The binder covers a patch of β-strands and adjoining loops on a lipocalin-like domain-containing protein from a Myxococcales bacterium. This surface mixes aromatic and aliphatic side chains with polar and acidic ones.

Target sequence: MRIVSILFAFTLLTACASEHESLQGTWSTNFDTEETITEDAWGANTIDQWDASTNTVIVRTPDDAEWSPGTYSKIIYTDPVEESFYYCIAAFGKETAEAALNEEVSVDDSDPDNAGCGDFAWTKMTLK

The starting design, a three-helix minibinder of 64 residues: QKVTLEEIKDLIEIIAEREPKAAKHFEKELEEILEDGINEQRQLRKLLVQLMAFIIMMMPKKPQ

This is the structural model for those sequences.
């Protein structure tokens, strides 16, 4: 009885894991590319901070990147539904994480297949 | 700051070498902006932002 209860409670806690943990995995994008999210990386970029209460992630481009090396970007993402979620790069190329976080950009997640990310569609992530 | 058509086309060509489906998507977006003509510079700046965001997230390193 108690062992079964512990396993059931552990399963429920896993189902309520943070969105950072729940978004970890390898995803196919709407551009036929793959992106992998881990504890400390989003694709080739390092995760500087993850705020699940605002669905906001700050990432840092590698120092050896061809484009915008060592700069910070802000990602806004939607809650996952049926093994899919969307994200929008709301700010990029910032010299500090604070500058990226403080960038005020209005995004609209009501029709992410078609609009709301700078007047364009969001990037769709589908779990592989 | 003015965004030139050549800047947009150059970025789309960079994307096309590695991600041709994404490049076709952005080519279509560019064509729609040019055909619409309304607030063209504002729309080109927004497209530039999307191209740079795509490159930063999808193509941060040179191919080997």
């Amino acid at each position: 009885m108690r062992i079964v209860s512990i396993l059931f409670a552990f399963t429920l806690l896993t189902a309520c894991a943070s969105e950072h943990e729940s978004l970890q995995g390898t995803w196919s994008t709407n551009f036929d590319t793959e992106e992998t999210i881990t504890e400390d990386a989003w694709g080739a970029n390092t995760i500087d901070q993850w705020d699940a209460s605002t669905n906001t992630v700050i990432v840092r481009t590698p120092d050896d990147a061809e484009w915008s090396p060592g700069t910070y970007s802000k990602i806004i993402y939607t809650d996952p539904v049926e093994e899919s979620f969307y994200y929008c790069i709301a700010a990029f190329g910032k010299e500090t994480a604070e500058a990226a976080l403080n960038e005020e950009v209005s995004v609209d997640d009501s029709d992410p297949d078609n609009a709301g990310c700078g007047d364009f569609a969001w990037t769709k992530m589908t779990l592989k | 700051q003015k965004v030139t058509l050549e800047e947009i086309k150059d970025l789309i060509e960079i994307i096309a070498e590695r991600e041709p489906k994404a490049a076709k998507h952005f080519e279509k977006e560019l064509e729609e902006i040019l055909e619409d003509g309304i607030n063209e510079q504002r729309q080109l700046r927004k497209l530039l932002v999307q191209l740079m965001a795509f490159i930063i997230m999808m193509m941060p390193k040179k191919p080997q």

All structures here are predicted, and each verdict on binding is computed from them rather than measured. Every round makes substitutions in the current lead, the best binder so far, and is compared with it.

## Round 1

I to L at position 14 changes a helix 1 residue that rests against target W67. The substitution is predicted to be tolerated, with no clear gain, so the starting design remains the current lead. Leucine keeps the contact, suggesting that either aliphatic shape suits this ring.

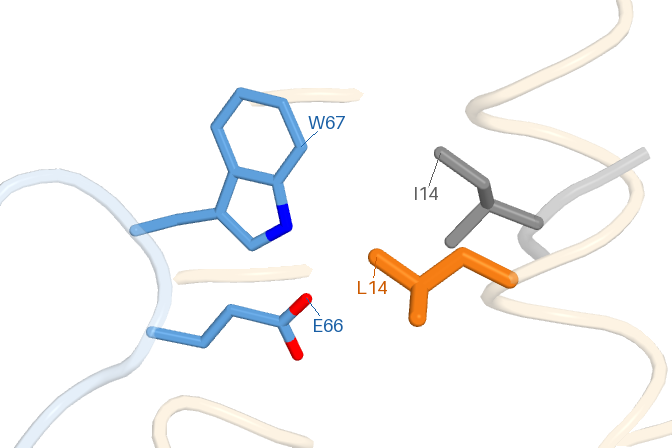
I to L at position 14, with the old side chain in gray, the new one in orange, and target E66 and W67 in blue. Each close-up shows one of several predicted models, with close polar atoms joined by dashes; some don't hold up in repeat predictions, and the text doesn't count them.

## Round 2

This round combines Q to A at position 50, F to Y at position 54 and M to L at position 59. Binder Q50 lies against target F120 and F54 against target F31, while M59 only grazes target W67. The set is expected to hurt and is dropped. The binder cannot be placed reliably, so no contacts explain the loss.

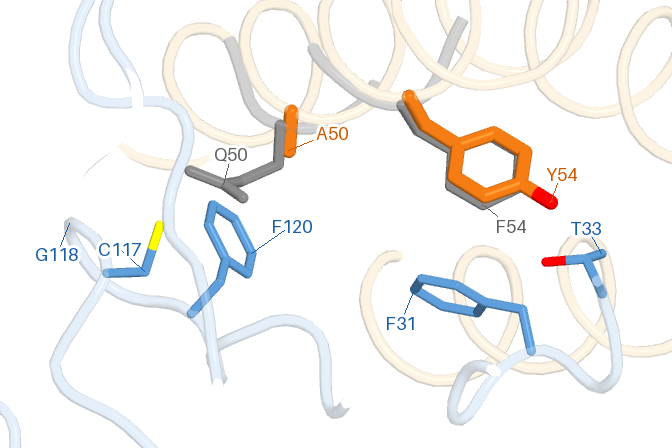
F to Y at position 54 and Q to A at position 50, with target F31, T33 and F120.

## Round 3

The substitutions are E to D at position 19, E to A at position 29 and K to L at position 46. The old residues meet target T33, F120 and D119 respectively, the last through a salt bridge. The predicted effect is negative, and the current lead stands. Losing the charge pair may matter, but the modelled placement is too uncertain to tell.

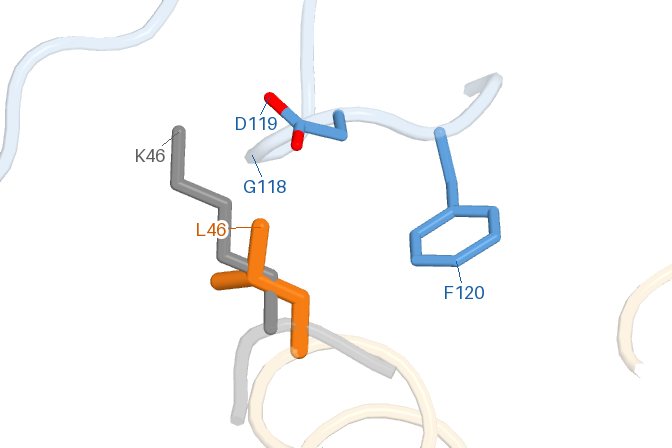
K to L at position 46, with target G118, D119 and F120.

## Round 4

V to W at position 49 enlarges a helix 3 residue that touches target F92. Predicted affinity is essentially unchanged, and valine stays. Tryptophan keeps that contact and hydrogen bonds to the backbone of target I89, so there seems to be room for bulk but little reward.

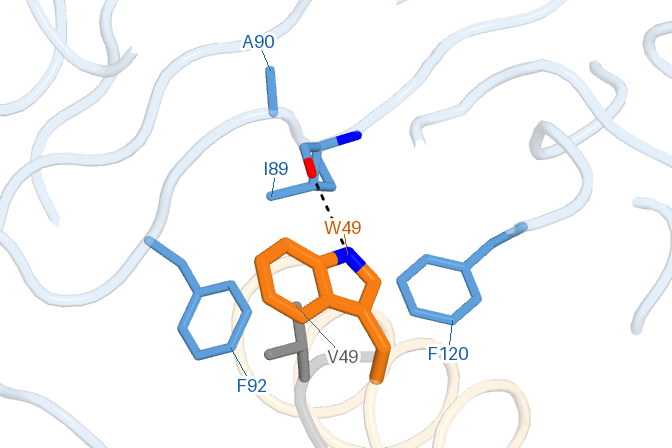
V to W at position 49, with target I89, A90, F92 and F120.

## Round 5

M to F at position 57 alters the helix 3 residue nestled among target W42, I75 and I89. This is expected to enhance affinity greatly, and the variant becomes the current lead. Phenylalanine retains those neighbours and adds target N45, V59 and Y87, while its backbone hydrogen bonds to target N45. A rigid ring probably fills this largely hydrophobic pocket better than flexible methionine does.

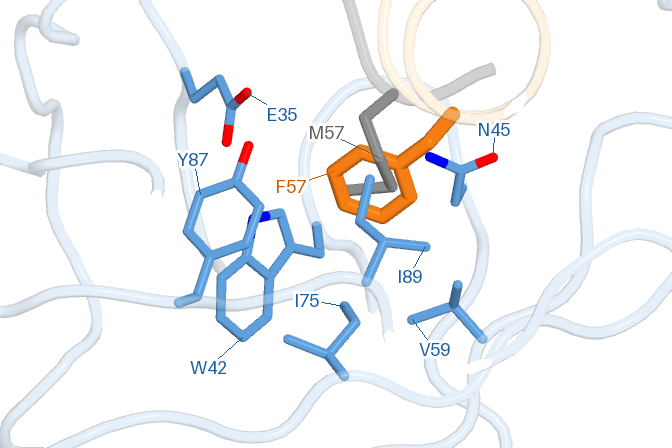
M to F at position 57, with target W42, N45, V59, I75, Y87 and I89.

## Round 6

Helix 3 receives L to K at position 48 and M to K at position 58. Binder L48 has no consistent partner, and M58 leans on target E35. The pair is predicted to be advantageous, and both are carried forward. Binder K58 forms a salt bridge with target E35 and hydrogen bonds to target Y87 and T123, although K46 loses its bridge to target D119. Since binder K48 stays unengaged, the polar match at position 58 is the likelier cause, though it is not tested alone.

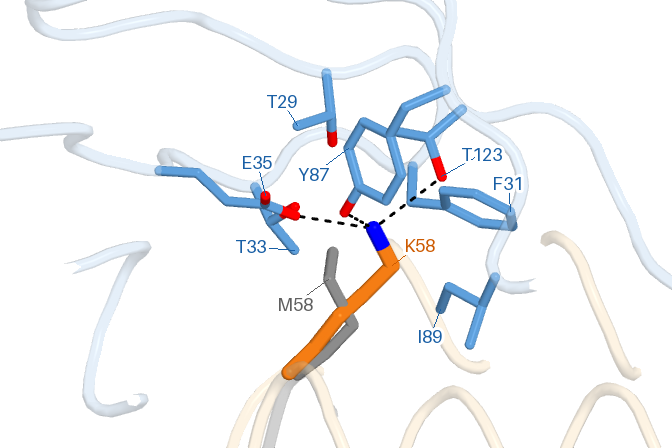
M to K at position 58, with target E35, Y87 and T123.

## Round 7

E to N at position 19, H to L at position 25 and Q to V at position 50 come together. Binder E19 touches target T33, H25 touches target F31, and Q50 meets target F120, A121 and the backbone of D119. The combination is predicted to destabilize the complex and is set aside. Binder L25 keeps its partner, but N19 makes only glancing contact and V50 retains just target F120. The loss of hydrogen bonds from binder Q50 and the A22 backbone may contribute.

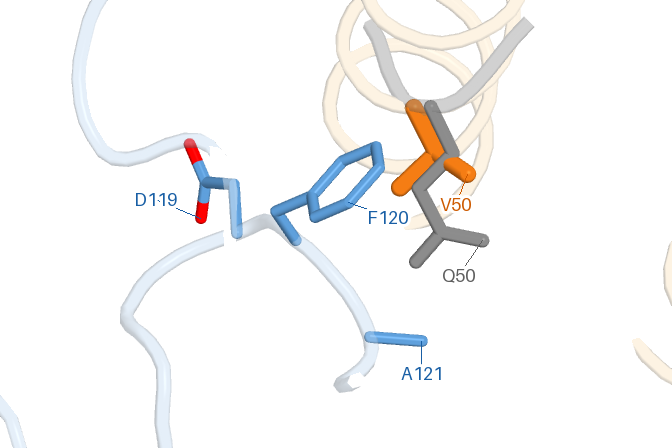
Q to V at position 50, with target D119, F120 and A121.

## Round 8

This round makes F to W at position 54, K to V at position 58 and P to E at position 60. Binder F54 contacts target F31, K58 pairs with target E35, and P60 sits on target A44 and P62, with a backbone hydrogen bond to target E66. The predicted effect is strongly negative, and nothing is kept. No dependable binding arrangement emerges, though valine could not preserve the lysine's polar bonds.

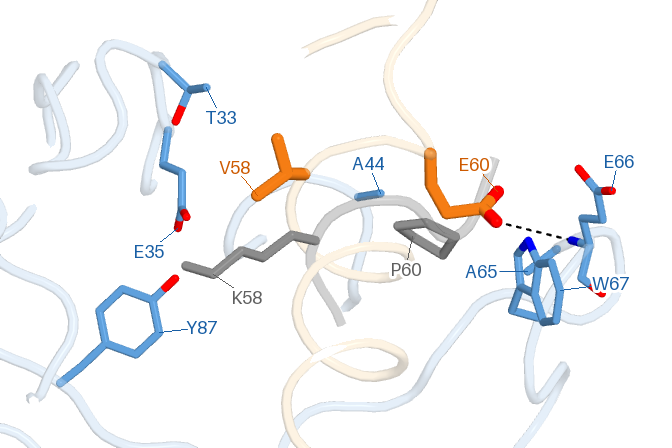
P to E at position 60 and K to V at position 58, with target E35, A44, E66 and Y87.

## Round 9

The variant carries I to F at position 14, A to F at position 22 and P to D at position 60. Binder I14 meets target W67, A22 shares a backbone hydrogen bond with target F31, and P60 contacts target A44, P62 and E66. These substitutions are expected to hurt badly and are discarded. The binder shifts, D60 hardly reaches target A44, and R18 loses its salt bridge to target E66. The added rings may force the move, or aspartate may suit this acidic neighbourhood poorly.

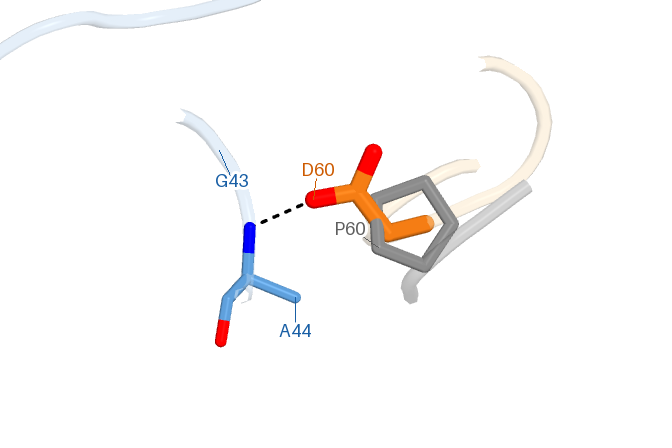
P to D at position 60, with target G43 and A44 and the old binder overlaid on the new pose.

## Round 10

H to F at position 25 accompanies A to L at position 53. The histidine touches target F31, and the alanine faces target I89 and F92. Together they are expected to reduce affinity, so the current lead is unchanged. Binder F25 still meets target F31, while L53 trades target I89 for F120 and binder M52 leaves target F92. Leucine may be too bulky for helix 3 to sit closely.

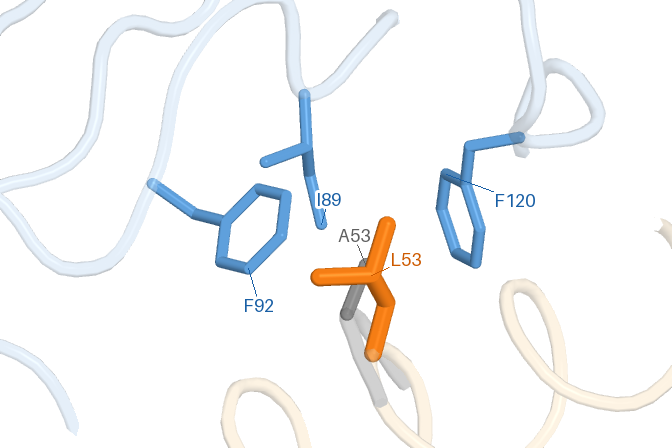
A to L at position 53, with target I89, F92 and F120.

## Round 11

E to D at position 19 now appears alone, shortening the loop residue that lies on target T33. It is predicted to be highly damaging, and glutamate stays. Aspartate scarcely reaches the threonine, and the backbone hydrogen bond between binder A22 and target F31 disappears. Because the charge is unchanged, length seems to matter, consistent with the similar contact losses for asparagine in round 7.

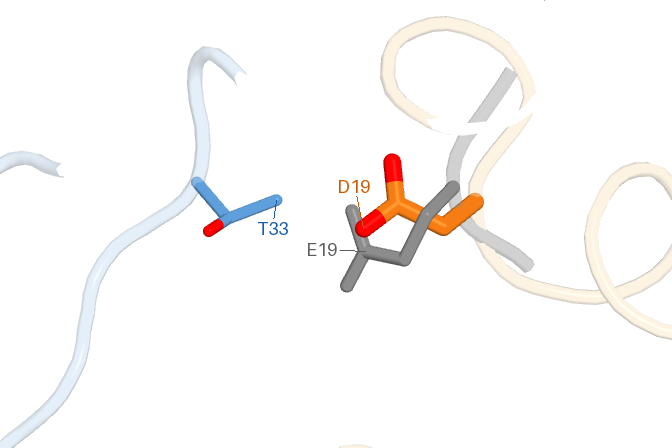
E to D at position 19, with target T33.

## Round 12

The substitutions are E to M at position 29, A to G at position 53 and P to A at position 60. In the current lead, E29 has no stable partner, A53 touches target I89 and F92, and P60 meets target A44, P62 and E66. The trio is predicted to stabilize the complex substantially, and all three are adopted.

Binder M29 and I33 now lie against target F120, and binder R42 and K46 form salt bridges with target D119. Binder G53 and A60 only brush the surface. Methionine plausibly gives the aromatic ring a better neighbour, while the smaller residues may let the binder settle, but their contributions cannot be separated.

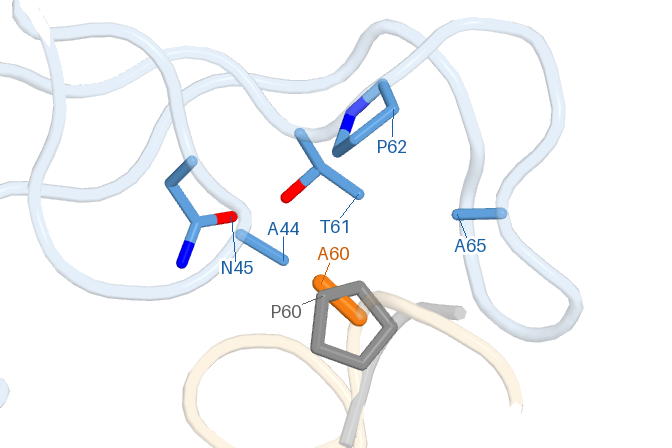
P to A at position 60, with target A44, N45, T61, P62 and A65.

## Round 13

This round brings A to D at position 22, H to L at position 25 and G to F at position 53. Binder A22 bonds to the backbone of target F31, H25 touches that residue and hydrogen bonds to target N30 and D32, and G53 skims target I89 and F92. A large drop in affinity is expected, and the set is rejected. With no reliable placement to inspect, crowding at position 53 and lost histidine bonds remain guesses.

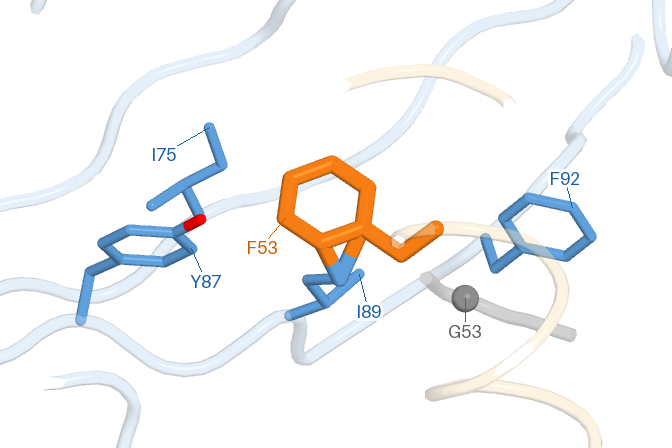
G to F at position 53, with target I75, Y87, I89 and F92.

## Round 14

Q to V at position 50 joins F to D at position 57 and K to M at position 61. Binder Q50 touches target F120 and bonds to the backbone of target C117, F57 fills the hydrophobic pocket, and K61 grazes target A44. The variant is predicted to be severely damaging and is not kept. Binder D57 hydrogen bonds to target Y87 but sits near the like charge of target E35. Repulsion and a poorly filled pocket probably outweigh the new contacts of binder M61 with target P62, D64 and A65.

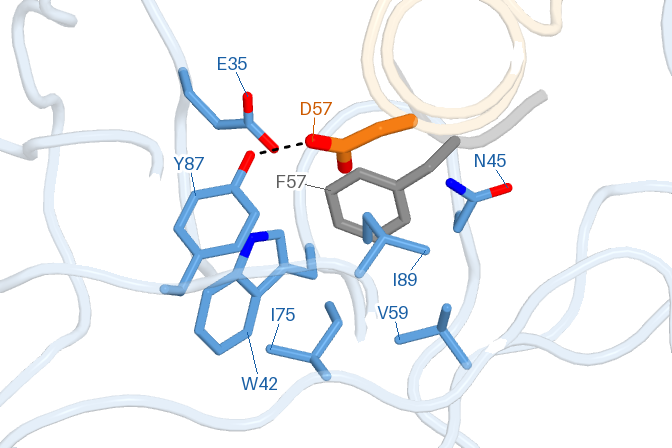
F to D at position 57, with target E35, W42, Y87 and I89.

## Round 15

Q to K at position 50 and F to L at position 57 revisit the residues at target C117 and F120 and in the pocket. The pair is expected to hurt, and the current lead holds. Binder K50 meets target F31 and F120 and bonds to the backbone of target A121. Leucine touches target S73 and I89 but loses W42, V59, I75 and Y87. It likely underfills the pocket, though the lysine may share responsibility.

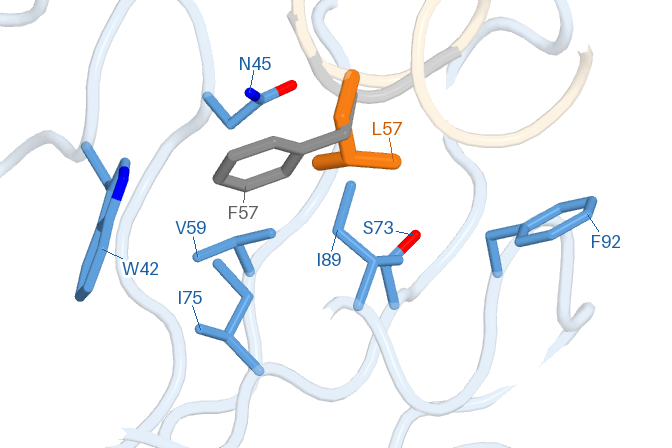
F to L at position 57, with target W42, V59, S73, I75 and I89.

## Round 16

The variant has K to I at position 21, F to W at position 57 and K to L at position 61. Binder K21 rests on target D32, F57 occupies the pocket, and K61 lightly touches target A44. This is predicted to destabilize the complex sharply, and none is retained. Tryptophan may be too large, but the binder's position is too uncertain to confirm that.

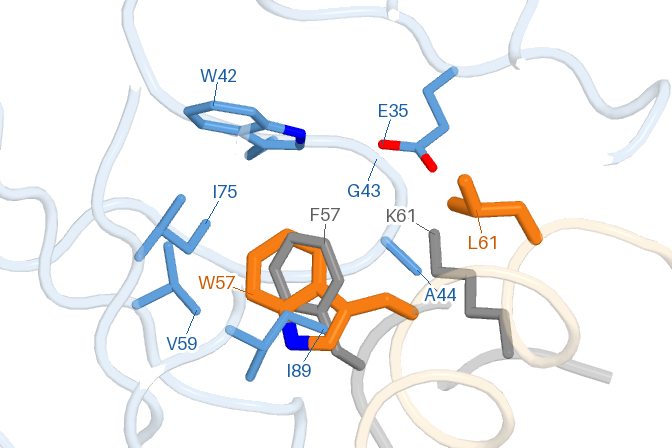
F to W at position 57 and K to L at position 61, with target W42, A44, V59, I75 and I89.

## Round 17

A to H at position 22 comes with K to E at position 46 and L to Y at position 47. Binder A22 bonds to the backbone of target F31, K46 pairs with target D119, and L47 contacts target F120. The predicted effect is markedly negative, and the set is dropped. Binder H22 and Y47 still touch the same partners, but E46 puts a negative charge beside target D119. That repulsion may contribute, as may binder F26 and F54 losing target F31.

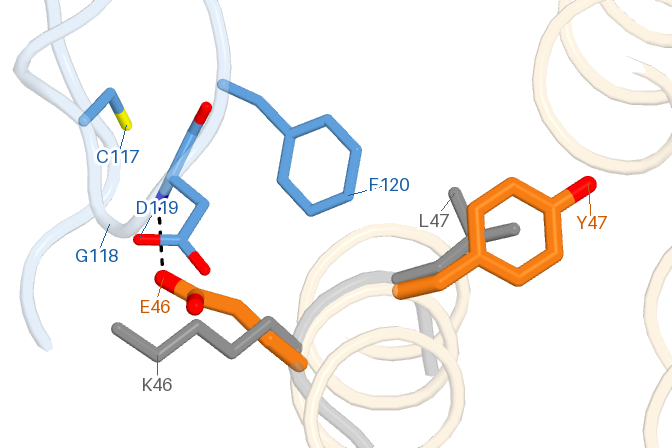
K to E at position 46 and L to Y at position 47, with target C117, G118, D119 and F120.

## What the predictions favor

The best design overall is the one from round 12, predicted to bind far better than the start. It carries F57 from round 5, K48 and K58 from round 6, and M29, G53 and A60 from round 12.

Final sequence: QKVTLEEIKDLIEIIAEREPKAAKHFEKMLEEILEDGINEQRQLRKLKVQLMGFIIFKMAKKPQ

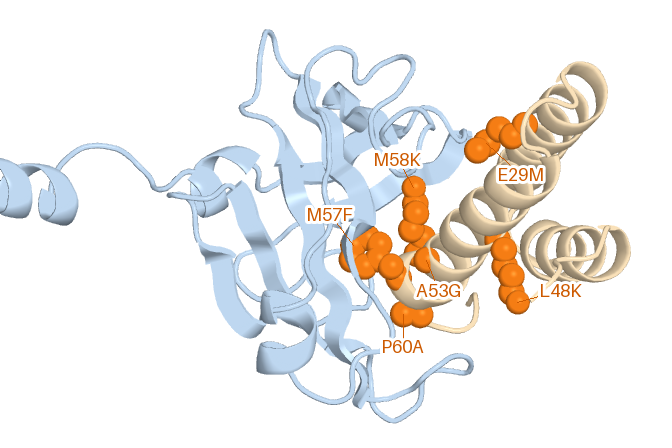
The whole final complex, with the target in pale blue, the binder in pale orange, and side chains that differ from the start as orange spheres.

The clearest preferences come from single substitutions. The predictions favor phenylalanine at binder position 57, in the pocket lined by target W42, V59, I75, Y87 and I89, and glutamate at position 19, long enough to reach target T33.

Grouped substitutions suggest positive side chains opposite the target's acids: binder K58 at target E35, and R42 and K46 at target D119. They also point to a hydrophobic residue at position 29 and small ones at positions 53 and 60. The remaining interface largely covers aromatic rings, with binder H25, F26 and F54 on target F31, I33, L47 and Q50 on target F120, V49, M52 and I56 on target F92, and I14 and I55 on target W67.

The predictions argue against shortening position 19. With less certainty, since these came in combinations, they also disfavor aspartate, leucine or tryptophan at position 57, acids at positions 46 and 60, bulk at positions 22 and 53, and replacing the hydrogen-bonding binder residues H25 and Q50.